Researcher: The target is a Strongyloididae SXP/RAL-2 family protein with an Ani s 5-like cation-binding domain. Its sequence, possibly a single domain, is: MIREGTETLPLTADEMKILTLVRDELTNKGKTSFDDFYQMLVEKNLELANKISSAREVWNSKFDHLQTDAKAWMEEVRQAKPSNGKTLTSEEMDEVMNRIRTSFNNLSDEAKKELEENFHAVVMQMGIENQNHMNGTTEGPNEE

The starting binder is a 112-residue nanobody: EVQLVESGGGLVQAGGSLRLSCVASGINLWFHIIAWYRQPPGNERDWVATIFGFLAFHADSVKGRFTVSRDNAKNTLYLQMNSLEPEDTATYYCWDEESDIWGQGTLVTVSS

Where do they meet?

Modeller: The binder's CDR2 pairs backbone to backbone with target E7, L9 and L11, and sets side chains against the neighbouring helices. CDR1 meets a hydrophobic patch around target M93, while CDR3 lies near target R23 and D24. The framework also touches the target, including M16 and Q125. Numbering is sequential along each chain, with no antibody scheme. All structures and binding effects here are computed, not measured.

Researcher: Call the best design so far the reference. If you try F57Y in the binder, what do you anticipate?

Modeller: A predicted decline. Binder F57, in CDR2, sits among target L9, L11, M16 and L19. The tyrosine design has no reliable pose, but its added hydroxyl is plausibly costly to bury among such nonpolar side chains. The starting design remains the reference.

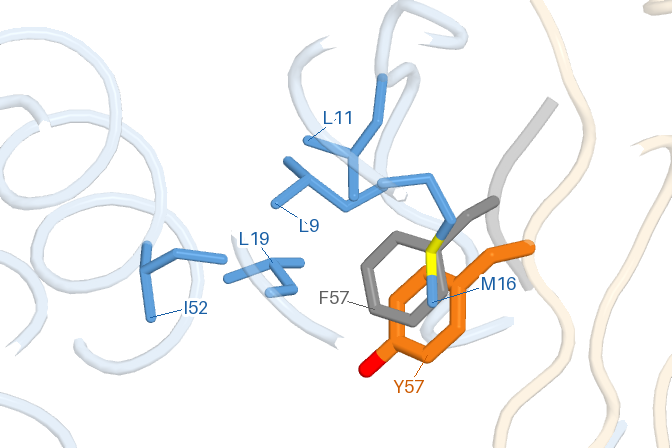
F57Y near target L9, L11, M16, L19 and I52, with the old side chain gray, the new one orange and target residues blue. Dashes in these pictures mark polar contacts in a single prediction; the text follows the consensus of the predictions, so the two can differ.

Researcher: Is the binder worse than the reference after F54K?

Modeller: Yes, it is predicted to bind worse. In CDR2, F54 rests against target V122. Lysine trades that aromatic ring for a flexible, charged chain, probably a poor partner for valine, though its placement is uncertain.

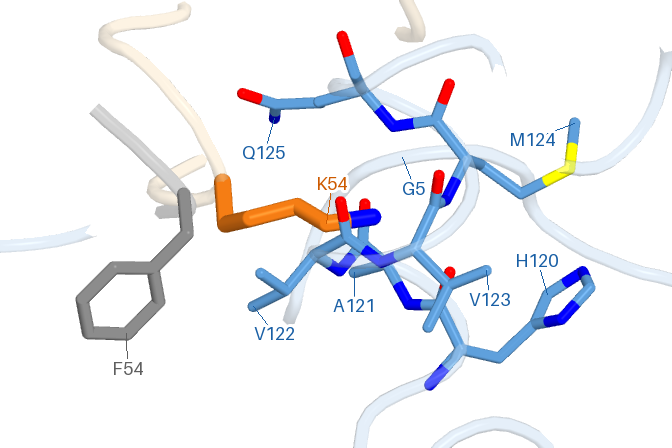
F54K laid onto the reference pose, near target A121, V122, M124 and Q125.

Researcher: Should A56F with F57W be avoided?

Modeller: Yes, modelled binding drops. Binder A56 makes backbone hydrogen bonds with target E7 and L9, beside the hydrophobic cluster holding F57. Enlarging both side chains may crowd this pairing, but the design cannot be placed confidently and neither mutation is isolated.

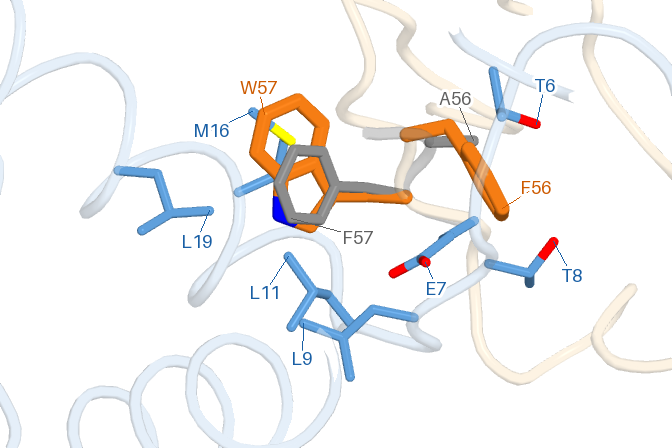
A56F and F57W laid onto the reference pose, near target E7, L9, L11, M16 and L19.

Researcher: How would you classify W30V with H32S: enhancing, neutral or detrimental?

Modeller: Detrimental, by prediction. Binder W30, in CDR1, spans target V77, A80, M93, V96, M97, I100 and M126, whereas H32 only grazes target T87. Valine seems too small to cover that patch. Still, no dependable pose emerges, and the serine may contribute too.

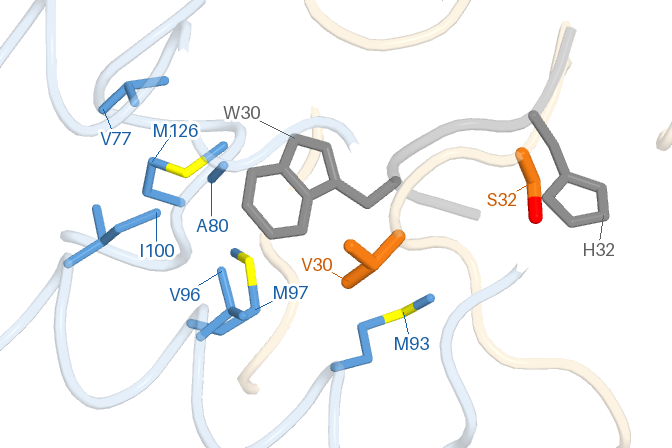
W30V and H32S, with target V77, A80, M93, V96, M97, I100 and M126.

Researcher: Can you tell me whether H58V improves or worsens binding?

Modeller: It greatly improves predicted binding, and this design becomes the reference. Binder H58, in CDR2, makes backbone hydrogen bonds with target L9 and L11. Valine keeps them and adds side-chain packing against target T8 and P10. Branched at its beta carbon, valine favors an extended backbone, so it may steady the strand pairing while fitting the adjacent surface. Elsewhere, binder E97 gains contact with target T20.

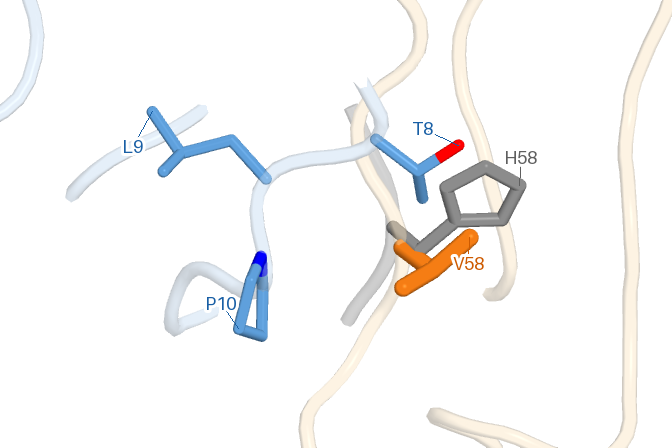
H58V beside target T8, L9 and P10.

Researcher: Should F54S with L55R go into affinity maturation?

Modeller: No, the pair is predicted to undermine binding severely. In the reference, binder F54 contacts target V77, V122, Q125 and M126, while L55 just brushes E7. Serine holds no steady contact, arginine hydrogen-bonds to the backbone of target E7 and L9, and the binder adopts a different pose. The new polar bonds apparently cannot make up for the lost packing, though either mutation could drive the rearrangement.

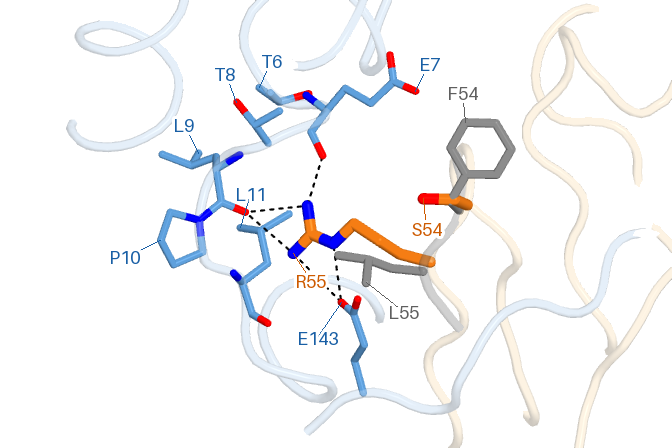
F54S and L55R, with the old binder laid onto the new pose, near target T6 through L11.

Researcher: What would you anticipate from F57L with V58F?

Modeller: A large decline in computed binding. Binder F57 now reaches target I52 as well as L9, L11, M16 and L19, and V58 lies against T8 and P10. Leucine may underfill the first site while phenylalanine overfills the second, but there is no trustworthy pose to confirm either idea.

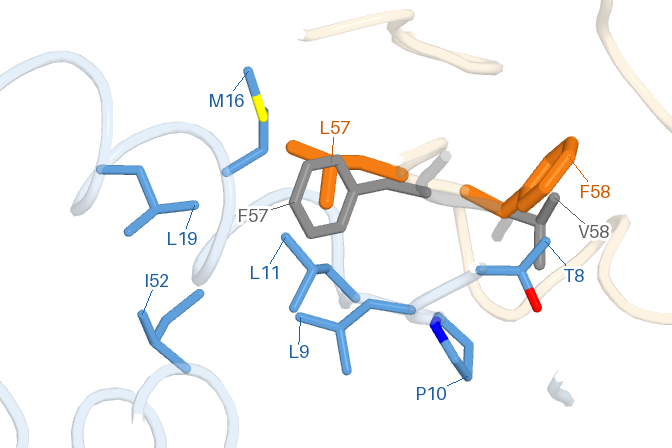
F57L and V58F near target T8 through L11, M16, L19 and I52.

Researcher: Does F54N with L55I leave the binder worse than the reference?

Modeller: Yes, far worse in the prediction, and the new contacts are uncertain. Isoleucine keeps the scarcely engaged position 55 hydrophobic, while asparagine puts a small polar amide where the ring meets target V77, V122 and M126. Every design so far that removes F54 declines, which suggests that its hydrophobic bulk matters.

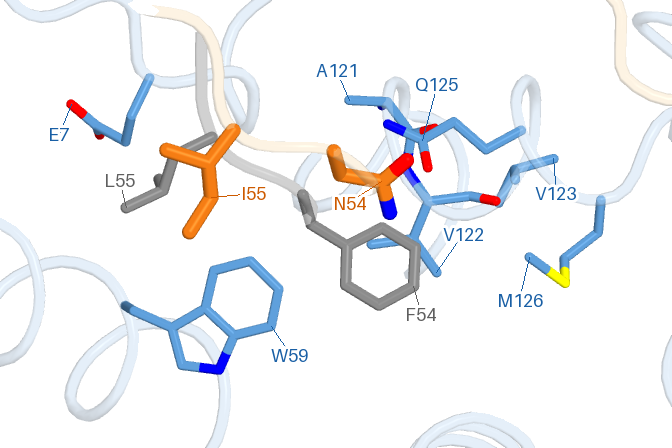
F54N and L55I laid onto the reference pose, near target E7, W59, V122, Q125 and M126.

Researcher: Is T50M one to avoid?

Modeller: Yes, binding is expected to drop. Threonine and methionine at this CDR2 position both touch target M16. However, binder W47 loses contact with target A13, and F57 loses M16. The longer side chain seems to disturb its neighbours without finding a new partner.

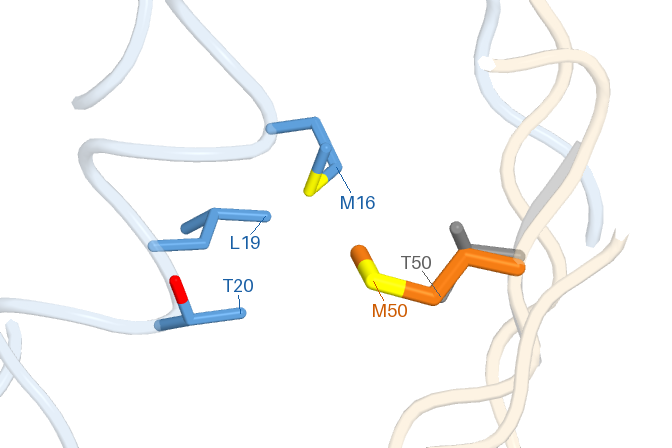
T50M beside target M16, L19 and T20.

Researcher: With V58 in place, is F57Y enhancing, neutral or detrimental?

Modeller: Strongly detrimental to predicted affinity. Again the tyrosine design has no convincing pose. The hydroxyl is unfavorable with either histidine or valine next door, consistent with a nonpolar pocket that offers it no partner.

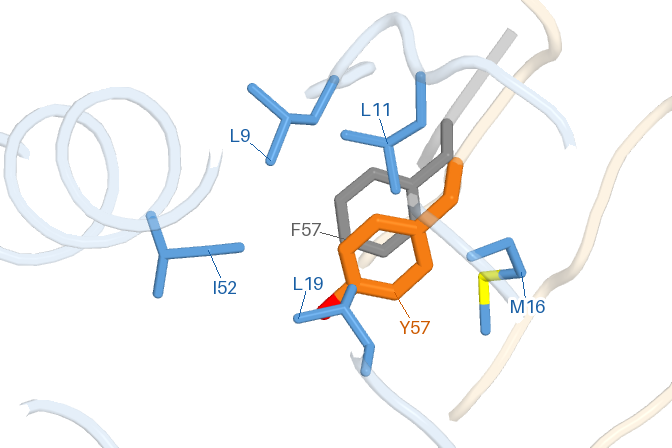
F57Y among target L9, L11, M16, L19 and I52.

Researcher: Does V58F alone improve or worsen binding?

Modeller: It greatly worsens modelled binding, even with F57 intact. A ring may be too bulky for the spot valine occupies against target T8 and P10, although this design's geometry remains unresolved.

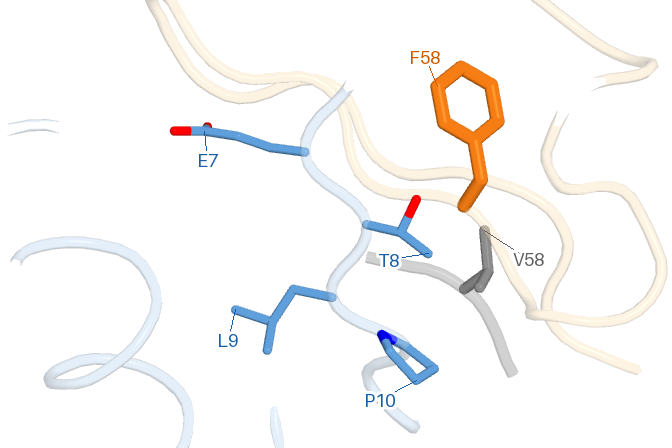
V58F beside target E7, T8, L9 and P10.

Researcher: Should V58M be carried into maturation?

Modeller: No, predicted binding falls sharply. Methionine retains the backbone bonds to target L9 and L11 and still touches T8, but it loses P10. The pose shifts, and binder E97 loses target T20. Backbone pairing alone does not appear to account for valine's advantage.

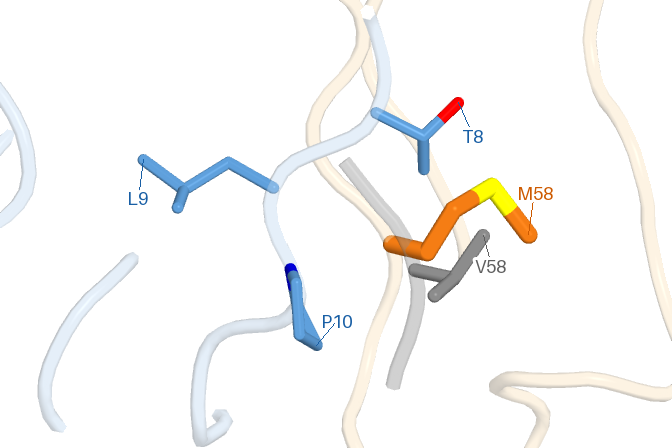
V58M beside target T8, L9 and P10.

Researcher: And if you try V58L, what do you expect?

Modeller: A steep predicted decline. Leucine also keeps the backbone bonds and target T8 while losing P10, and the contact between binder E97 and target T20 disappears again. Leucine is hydrophobic but branches one carbon farther out. Since histidine, phenylalanine and methionine also trail valine, I infer a preference for its compact, beta-branched shape. V58 stays.

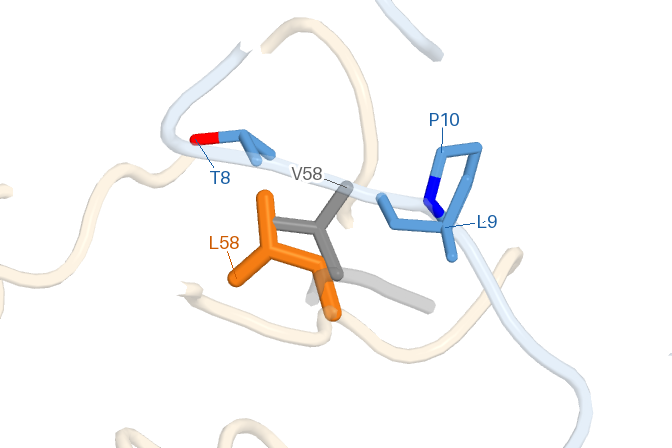
V58L beside target T8, L9 and P10.

Researcher: Is the binder worse than the reference after N28R?

Modeller: No, it is predicted to bind better, and this becomes the reference. Binder N28, in CDR1, touches target M93. Arginine keeps that contact, packs against and hydrogen-bonds to target S90, and forms a salt bridge with D94. Its long chain seems well suited to lying along the hydrophobic patch while carrying a positive charge to the polar rim.

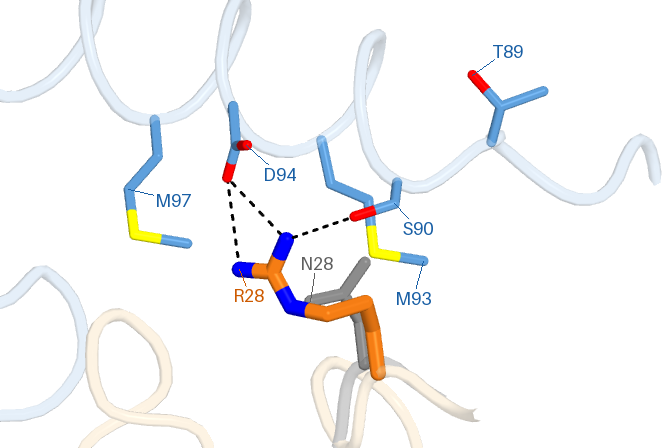
N28R near target T89, S90, M93, D94 and M97.

Researcher: Should G53R with E97H be avoided?

Modeller: Yes, computed binding drops. In CDR2, R53 keeps glycine's backbone bond to target Q125 and adds a hydrogen bond to the backbone of V77, but presses against the positively charged K81. In CDR3, E97 has a salt bridge to target R23 yet sits near the negatively charged D24. Histidine keeps the T20 contact and hydrogen-bonds to D24, while binder E98 takes over the bridge. Meanwhile, binder R28 loses its hydrogen bond to S90, and F52 loses L19 and R23. Those losses and repulsion from K81 may outweigh the gains, but the mutations cannot be judged separately.

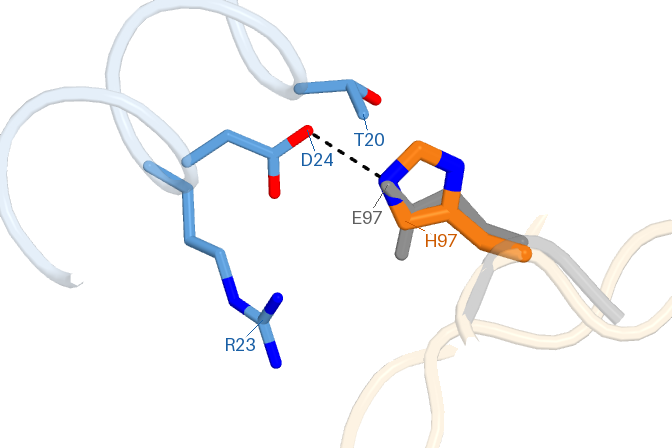
E97H beside target T20, R23 and D24.

Researcher: How do you classify W30G: enhancing, neutral or detrimental?

Modeller: Detrimental to predicted binding. Tryptophan covers target A80, M93, V96, M97, I100 and M126, whereas glycine hardly reaches M93. Binder F31 picks up contact with M93, but the hydrogen bonds from binder R28 to target S90 and from binder N72 to target Q125 are lost. Like the earlier design containing W30V, this suggests the patch needs a large hydrophobic side chain.

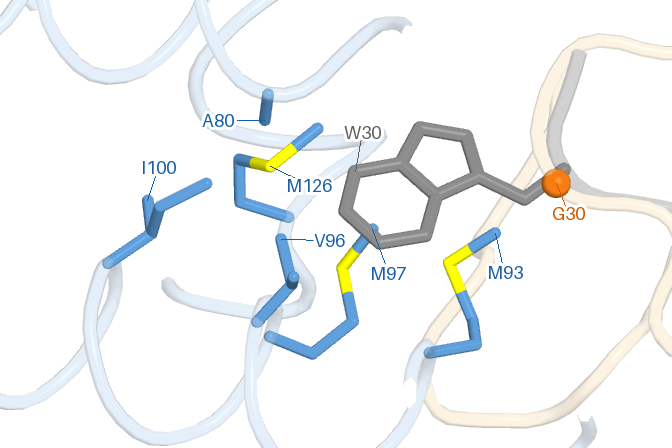
W30G near target A80, M93, V96, M97, I100 and M126.

Researcher: Should F52M with E97Y go into affinity maturation?

Modeller: Yes, the pair is predicted to boost binding, so both enter the reference. In CDR2, F52 contacts target M16, L19 and R23, while the more flexible methionine contacts L19, T20 and R23. Y97 lies against target T20 and D24 and hydrogen-bonds to D24, with binder E98 supplying the salt bridge to R23. Replacing repulsion near D24 with a hydrogen bond plausibly helps. However, histidine makes the same contacts in a design that declines, so these contacts alone do not explain the gain, and neither mutation earns sole credit.

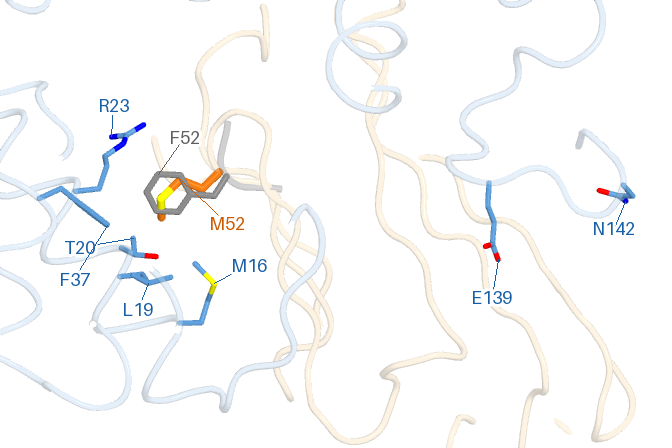
F52M near target M16, L19, T20 and R23.

Researcher: Which design is best overall?

Modeller: The one carrying N28R, F52M, H58V and E97Y. It has a confidently modelled interface and is predicted to bind far better than the start. Its sequence is: EVQLVESGGGLVQAGGSLRLSCVASGIRLWFHIIAWYRQPPGNERDWVATIMGFLAFVADSVKGRFTVSRDNAKNTLYLQMNSLEPEDTATYYCWDYESDIWGQGTLVTVSS

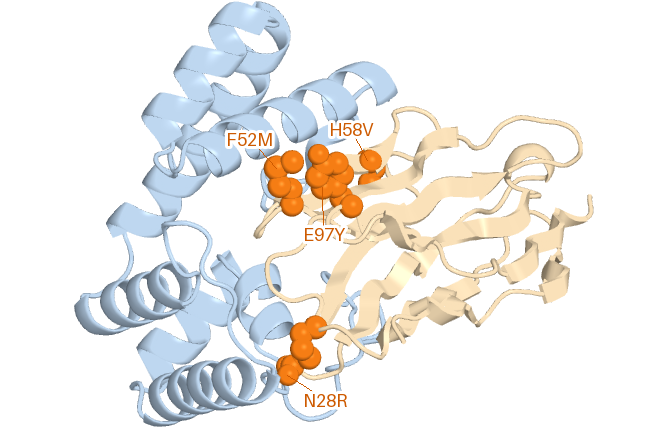
The whole final complex, with the target pale blue, the binder pale orange and the side chains that differ from the start as orange spheres.

Researcher: What does this target want from a binder?

Modeller: The predictions favor a CDR2 backbone paired with the target's strand through binder positions 56 and 58, with a compact valine at 58 against target T8 and P10. They also favor aromatic anchors: binder F57 among target L9, L11, M16 and L19, binder F54 beside target V122, and binder W30 on the patch around target M93.

At the polar edges, they favor arginine at binder 28, reaching target S90 and D94, and binder M52 with Y97, supported only as a pair, around target T20, R23 and D24. They disfavor tyrosine at 57, larger side chains at 58, methionine at 50, and designs with small or polar replacements for the anchors. Positive charge beside target K81 also deserves caution, though that inference rests on a double mutation.